How does a small protein grip a surface whose charged groups are already comfortable in water? This site on an NTF2 domain-containing protein offers a helix dotted with acidic and basic side chains, with a strand alongside. Whatever covers it must replace the water it displaces with worthwhile contacts.

The target sequence: MSNPTKDIQAELATKAADIFVESFYEALNKPNLRSTITSFYIKPSALAPAEASITINGNILPTPSAFQETFENKIGKTLYEAQAYDAHVINSNYNIGVEESKLGPDKDGKKISIAIMVSGQVKYTSKNGDEGEERGFMENFVLVPNVEARNPKAPKGIKKWLIQSQIFRLVL

The starting binder, a nanobody: QLQLVESGGGLVQAGGSMRLSCAASGTGSVGRMGWHRQAPGKQRELVAKILDDYITYDDSVKGRFTISRDNTKNTVYLQMNSLKVEDTAVYYCAARTYGSFRSMYWGQGTQVTVSS

Co-folded model of the target and the binder:
Amino acid sequence: MSNPTKDIQAELATKAADIFVESFYEALNKPNLRSTITSFYIKPSALAPAEASITINGNILPTPSAFQETFENKIGKTLYEAQAYDAHVINSNYNIGVEESKLGPDKDGKKISIAIMVSGQVKYTSKNGDEGEERGFMENFVLVPNVEARNPKAPKGIKKWLIQSQIFRLVL
Amino acid sequence: QLQLVESGGGLVQAGGSMRLSCAASGTGSVGRMGWHRQAPGKQRELVAKILDDYITYDDSVKGRFTISRDNTKNTVYLQMNSLKVEDTAVYYCAARTYGSFRSMYWGQGTQVTVSS
Repeated sequence: MSNPTKDIQAELATKAADIFVESFYEALNKPNLRSTITSFYIKPSALAPAEASITINGNILPTPSAFQETFENKIGKTLYEAQAYDAHVINSNYNIGVEESKLGPDKDGKKISIAIMVSGQVKYTSKNGDEGEERGFMENFVLVPNVEARNPKAPKGIKKWLIQSQIFRLVL
Repeated sequence: QLQLVESGGGLVQAGGSMRLSCAASGTGSVGRMGWHRQAPGKQRELVAKILDDYITYDDSVKGRFTISRDNTKNTVYLQMNSLKVEDTAVYYCAARTYGSFRSMYWGQGTQVTVSS
């Protein structure tokens, strides 16, 4: 028989991925949302000092801010269409960034990390509005829980899942 | 497979209010729900969408329209206030199940006509 905790975690991973894919690519596509791109990524802290790992077509970007700047500084238009995704749990006991006094069993199945593979198309349009190239893409993410969302005083609408790693490539 | 049934359309004077509702039924867990509209001679465009806490409005309706959802009934609502003649369109409910492929299901549409 299936493990009920694993079934709950798998369902949570799929739901988290659906919300993430909807919101992340919208933020990339809409100029008025591009200032929010860094909010999708983990923040270094004393308990978890590492930056998010970001690789775009083999080029390593040092920070989420560097990634956001590539969209804020572009003159032309880039439009993503995420057509499919696959999501699964890769760590069912995730506790990175949690104070030792707050370590404990996962009461609600949210102490997981999630692997997401997204595929779709991206269209590039020049600033003149000329017809642009449309290319396939594949993008891999690892999402981790936002520890600050566990705070009872966390703002309403706080993101519950954050990007720890991101690998994007155009499909040849 | 989802079936979507809209209700609540009709004729209303400019400045008035109207509420649309849409119930989803069928197999699968309902994910994103929302409303699109198509005015005569125009392409269908997003009005509002809701997925858990993630809500988006088209700029032309912000502050006037409110989307909400009852997850226990898989029903989405669109409260439309301060209606303008430009809001006249066929309004379509849209929904997607959770899953690996991002396919949309559509309702039959309901006419909203705003008279001056």

The structures here are computed, so read every effect on binding as a prediction rather than a measurement. Numbering runs sequentially along each chain, not by an antibody scheme. Each step makes one or more swaps in the binding loops (CDRs) of the incumbent, the best design so far.

Would S100Q, in CDR3, leave binding unaffected? Yes, predicted binding is essentially the same, and the incumbent stays. Ser100 hydrogen-bonds to target Tyr85 backbone to backbone, and glutamine offers the same backbone atoms and keeps the bond.

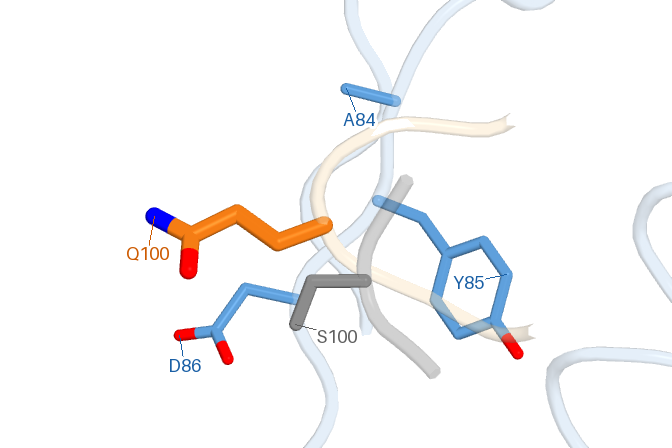
S100Q near target Ala84, Tyr85 and Asp86, with the old side chain gray, the new one orange and target residues blue. Dashes in these pictures mark polar contacts in a single prediction; the text counts only contacts that most of the models share.

Is G99I, next door, an upgrade or a downgrade? A large predicted downgrade. The backbone of Gly99 hydrogen-bonds to target Tyr85, whereas the isoleucine variant cannot be placed reliably. The loop may need glycine's small size or unusual backbone freedom.

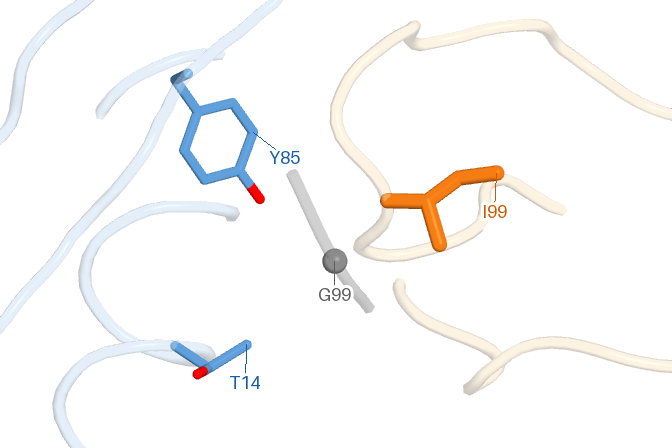
G99I beside target Thr14 and Tyr85.

Should you prioritize L51R/S100M, in CDR2 and CDR3? No, predicted binding falls steeply. Leu51 rests against target Asp18, Ile19 and Glu22, and the variant has no convincing bound arrangement. Since position 100 has tolerated glutamine, suspicion falls on crowding a charged arginine against the helix, though neither swap is tested alone.

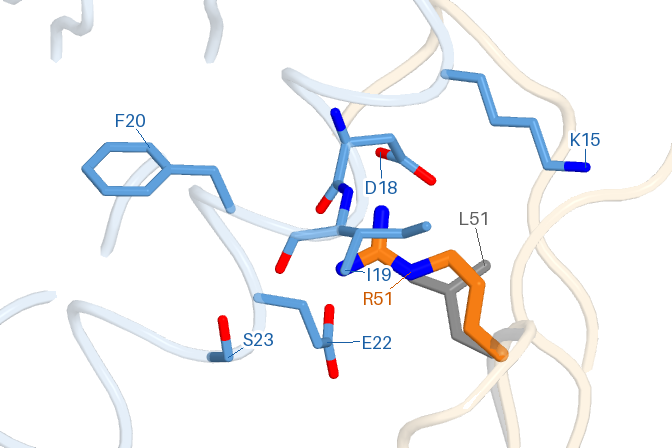
L51R laid onto the incumbent's pose, near target Asp18, Ile19 and Glu22.

True or false: R32W/T56F, in CDR1 and CDR2, changes binding very little? False; modelled binding deteriorates. Trp32 lies against target Ile19 and Glu22 but cannot replace Arg32's salt bridge to Glu22. Phe56 gives up Thr56's hydrogen bond to target Glu26, and binder Leu51 loses part of its packing. Any of these losses could contribute.

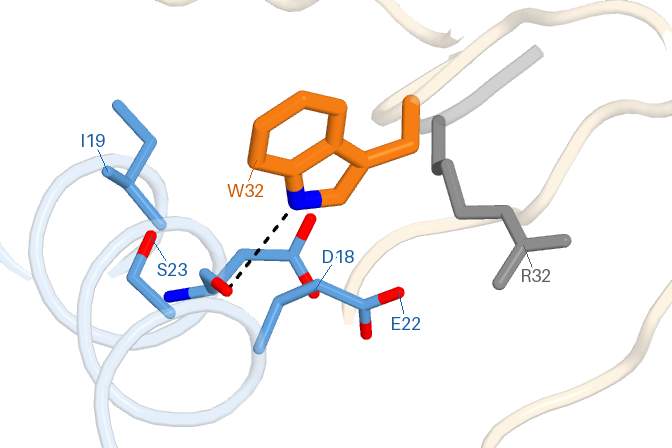
R32W with target Asp18, Ile19, Glu22 and Ser23.

Is it true that R96L, in CDR3, would leave binding unaffected? No, it is predicted to drop sharply. Arg96 forms a salt bridge with target Glu22, and with leucine the model finds no dependable fit. A hydrocarbon probably makes a poor substitute for a positive charge beside that carboxylate.

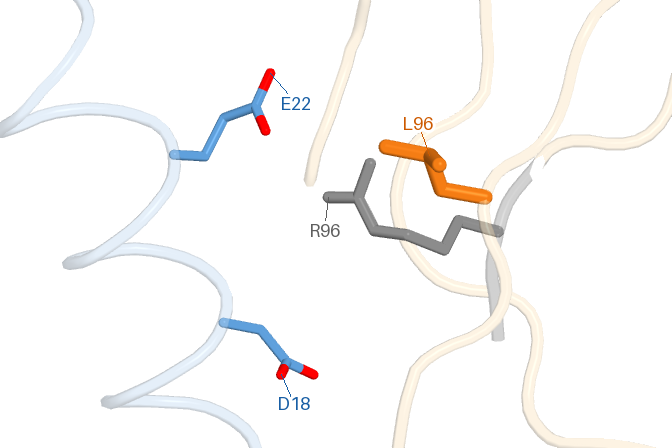
R96L beside target Asp18 and Glu22.

Is Y54K/G99M/R102D, spanning CDR2 and CDR3, an upgrade or a downgrade? A severe downgrade in predicted binding. In the incumbent, Tyr54 hydrogen-bonds to target Glu26, Gly99 to target Tyr85, and Arg102 pairs with target Asp18 and Glu22. The variant's placement is uncertain and blame cannot be divided, although replacing Gly99 has already proved costly by itself.

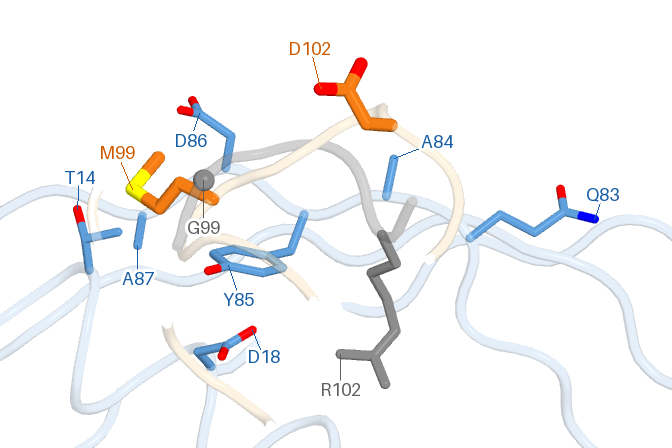
R102D and G99M laid onto the incumbent's pose, near target Asp18, Gln83 and Tyr85.

Does S100R deserve priority when you choose binders to make? Not particularly; expected binding is about unchanged. Arginine keeps serine's backbone bond to target Tyr85 and adds no salt bridge, so its charge apparently goes unused.

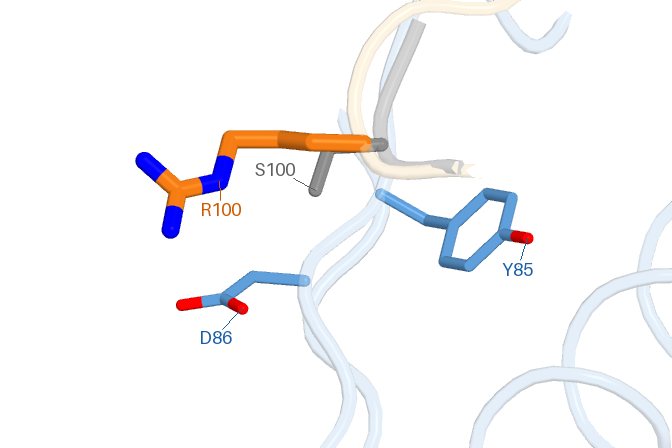
S100R beside target Tyr85 and Asp86.

True or false: S100Y makes little difference to binding? True, by prediction, so Ser100 stays. Tyrosine preserves the backbone bond to target Tyr85 and also leans on target Asp86. An added contact need not bring an added benefit.

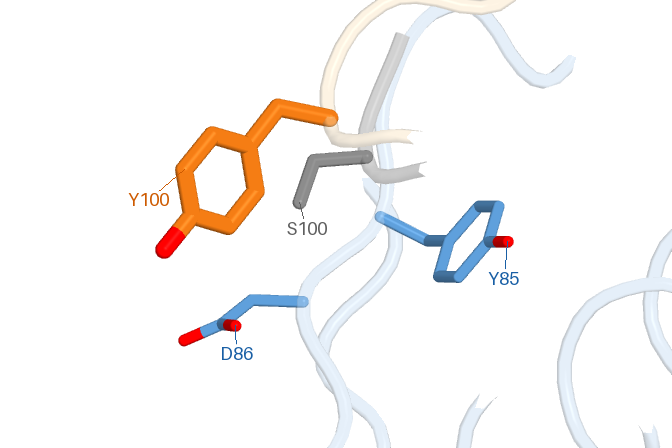
S100Y beside target Tyr85 and Asp86.

Would binding be indifferent to R32N/Y98K, in CDR1 and CDR3? No, computed binding drops a long way, and no trustworthy pose emerges. Asparagine lacks the reach and charge of Arg32's bridge to target Glu22, while lysine lacks the flat ring that Tyr98 sets against target Lys15 and Asp18. Either loss might be responsible.

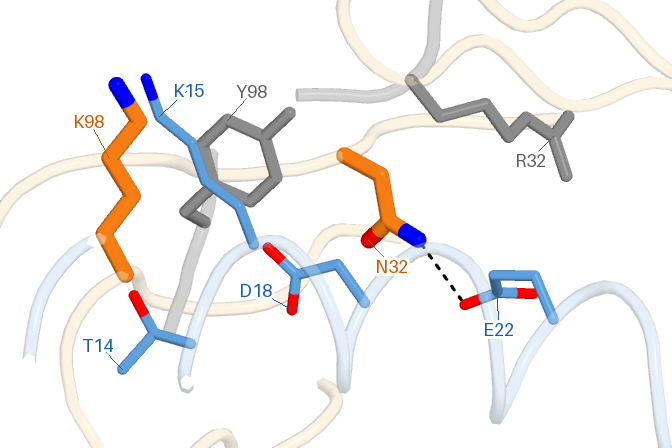
Y98K and R32N with target Thr14, Lys15, Asp18 and Glu22.

Is L51V/S100T an upgrade or a downgrade? A predicted downgrade. Val51 meets the same helix residues as leucine, but Thr100 loses the backbone bond to target Tyr85, and binder Arg102 loses its bond to the backbone of target Ala82. Threonine branches close to the main chain, unlike the residues tolerated here, and may distort the loop; the shorter valine could also contribute.

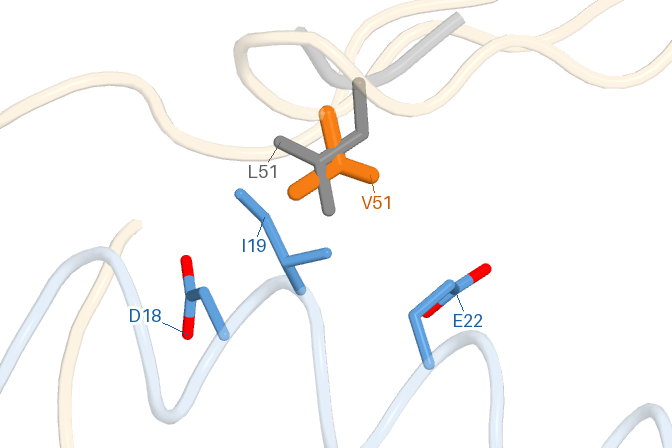
L51V against target Asp18, Ile19 and Glu22.

Should R32W/D52G/T56F, in CDR1 and CDR2, go high on your list? No, modelled binding is far weaker. Trp32 trades the salt bridge for hydrogen bonds to target Asp18 and Glu22, Gly52 loses Asp52's contact with target Ile19, and Phe56 finds no lasting partner. Binder Lys49 also loses its bridge to target Glu26, suggesting a wider disturbance of the charge network.

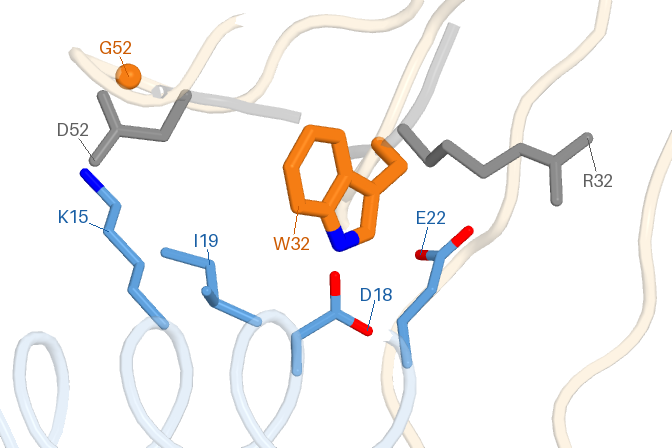
R32W and D52G with target Lys15, Asp18, Ile19 and Glu22.

True or false: T56L/R102E, in CDR2 and CDR3, hardly changes binding? False; predicted binding improves, and this becomes the incumbent. Leu56 gives up the hydrogen bond to target Glu26. Glu102 abandons Arg102's bridges to target Asp18 and Glu22 and only grazes Gln83.

Meanwhile, binder Phe101 settles onto target Val21 and Gln83, which Arg102 had covered, and the Gly99 backbone gains a bond to target Asp18. This rearrangement plausibly outweighs the lost bridges, though neither swap can be credited alone.

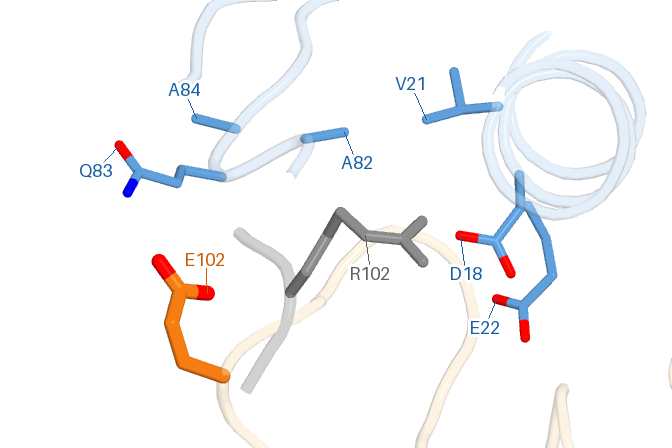
R102E near target Asp18, Val21, Glu22 and Gln83.

Is it true that G28S/R32W, both in CDR1, would leave binding as it is? No, the prediction is much worse. Position 28 holds no contact before or after. Trp32 again exchanges the bridge to target Glu22 for hydrogen bonds, the nanobody shifts, and binder Lys49 parts from target Glu26. The bulky tryptophan is the likelier cause.

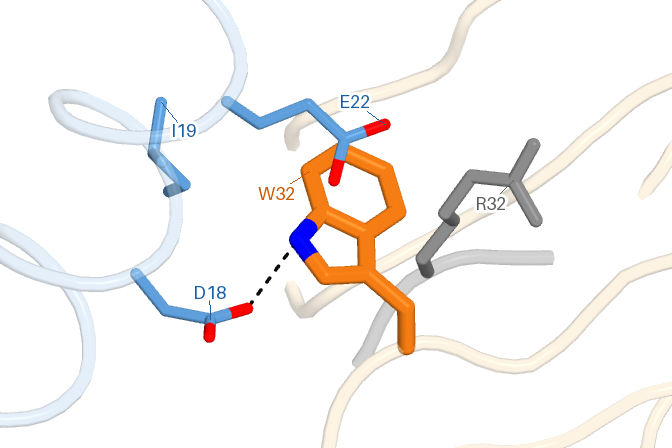
R32W beside target Asp18, Ile19 and Glu22.

Is F101L, in CDR3, an upgrade or a downgrade? A predicted upgrade, and it is carried forward. Both side chains lie against target Ala82, Gln83 and Tyr85, but leucine picks up Ala84 in place of Val21. A smaller, more flexible hydrophobic group may follow the strand better than a rigid ring.

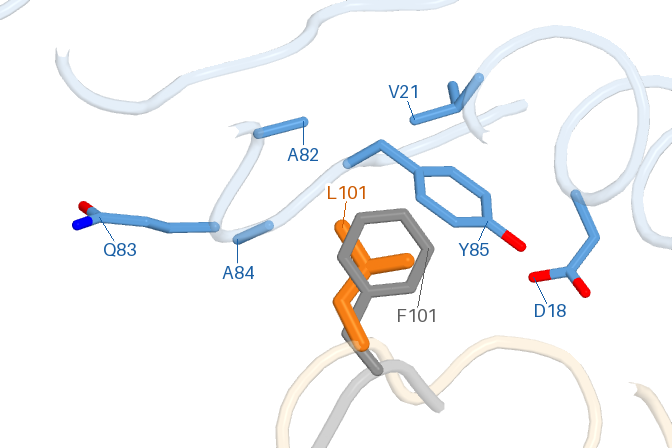
F101L with target Val21 and the strand from Ala82 to Tyr85.

Should you prioritize D53E/Y54T, in CDR2? No, expected binding falls heavily. Glu53 leaves Asp53's salt bridge with target Lys160 to touch target Lys156 and Gly157. Thr54 loses tyrosine's packing on target Glu22 and Ser23 and its bond to Glu26, presumably for lack of reach. The cost may be shared.

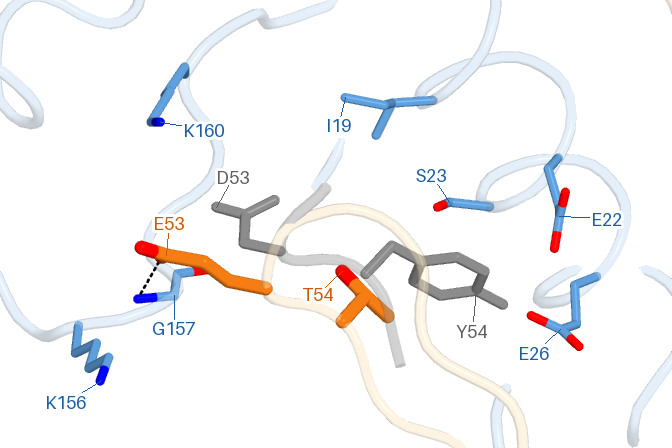
Y54T and D53E with target Glu22, Ser23, Glu26, Lys156, Gly157 and Lys160.

True or false: G28D/S29N/D52G, in CDR1 and CDR2, changes binding very little? False; computed binding improves, and all three swaps join the incumbent. Positions 28 and 29 make no persistent contact either way, and Gly52 only brushes target Ile19, so the contacts do not explain the gain. Notice that D52G also appeared in a losing combination, which does not condemn each of its members.

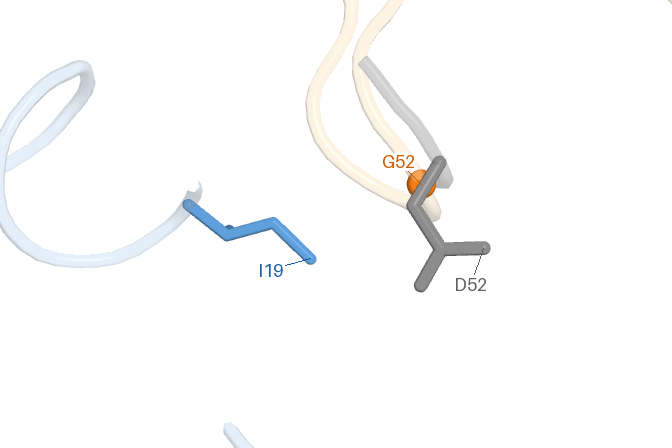
D52G beside target Ile19.

Would G52K/R96K/G99E, in CDR2 and CDR3, leave binding unaffected? No, predicted binding drops greatly, and the incumbent stays. Arg96 by now bridges target Asp18 and Glu22, and the Gly99 backbone bonds to target Asp18 and Tyr85. The variant cannot be positioned with confidence. Lysine lacks arginine's forked tip, and Glu99 may crowd or repel target Asp18, but the effects cannot be separated.

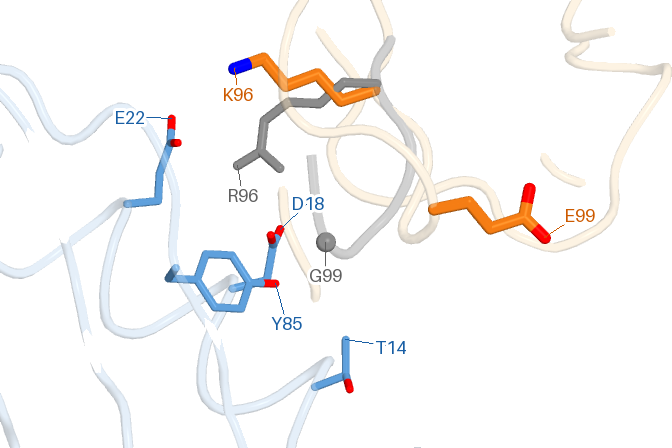
R96K and G99E laid onto the incumbent's pose, near target Asp18, Glu22 and Tyr85.

The best design overall carries G28D/S29N/D52G/T56L/F101L/R102E. Its interface is confidently modelled, and it is predicted to bind far better than the start.

Its sequence: QLQLVESGGGLVQAGGSMRLSCAASGTDNVGRMGWHRQAPGKQRELVAKILGDYILYDDSVKGRFTISRDNTKNTVYLQMNSLKVEDTAVYYCAARTYGSLESMYWGQGTQVTVSS

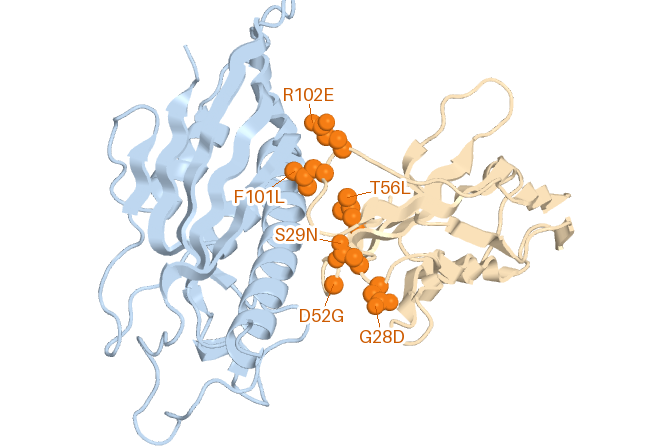
The final complex, with the target pale blue, the binder pale orange and side chains that differ from the start as orange spheres.

The predictions favor a binder that meets the target's acidic helix with well-placed positive charges: Arg32 at Glu22, Lys49 at Glu22 and Glu26, and Arg96 at Asp18 and Glu22. Around these, binder Leu51, Tyr54 and Tyr98 supply hydrophobic and aromatic packing, Leu56 rests on target Glu26, and Asp53 pairs with target Lys160. Toward the strand, they favor glycine at binder position 99 and leucine at 101, which in the final model also reaches target Val21. Binder position 100 accepts varied side chains that preserve its backbone bond.

They discourage replacing Gly99 or Arg96, and disfavor combinations that put tryptophan at 32, threonine at 100, or substitutes at 51, 54 or 98. Not every salt bridge needs saving, however: the favored design gives up Arg102 and covers the strand with a compact hydrophobic side chain at 101.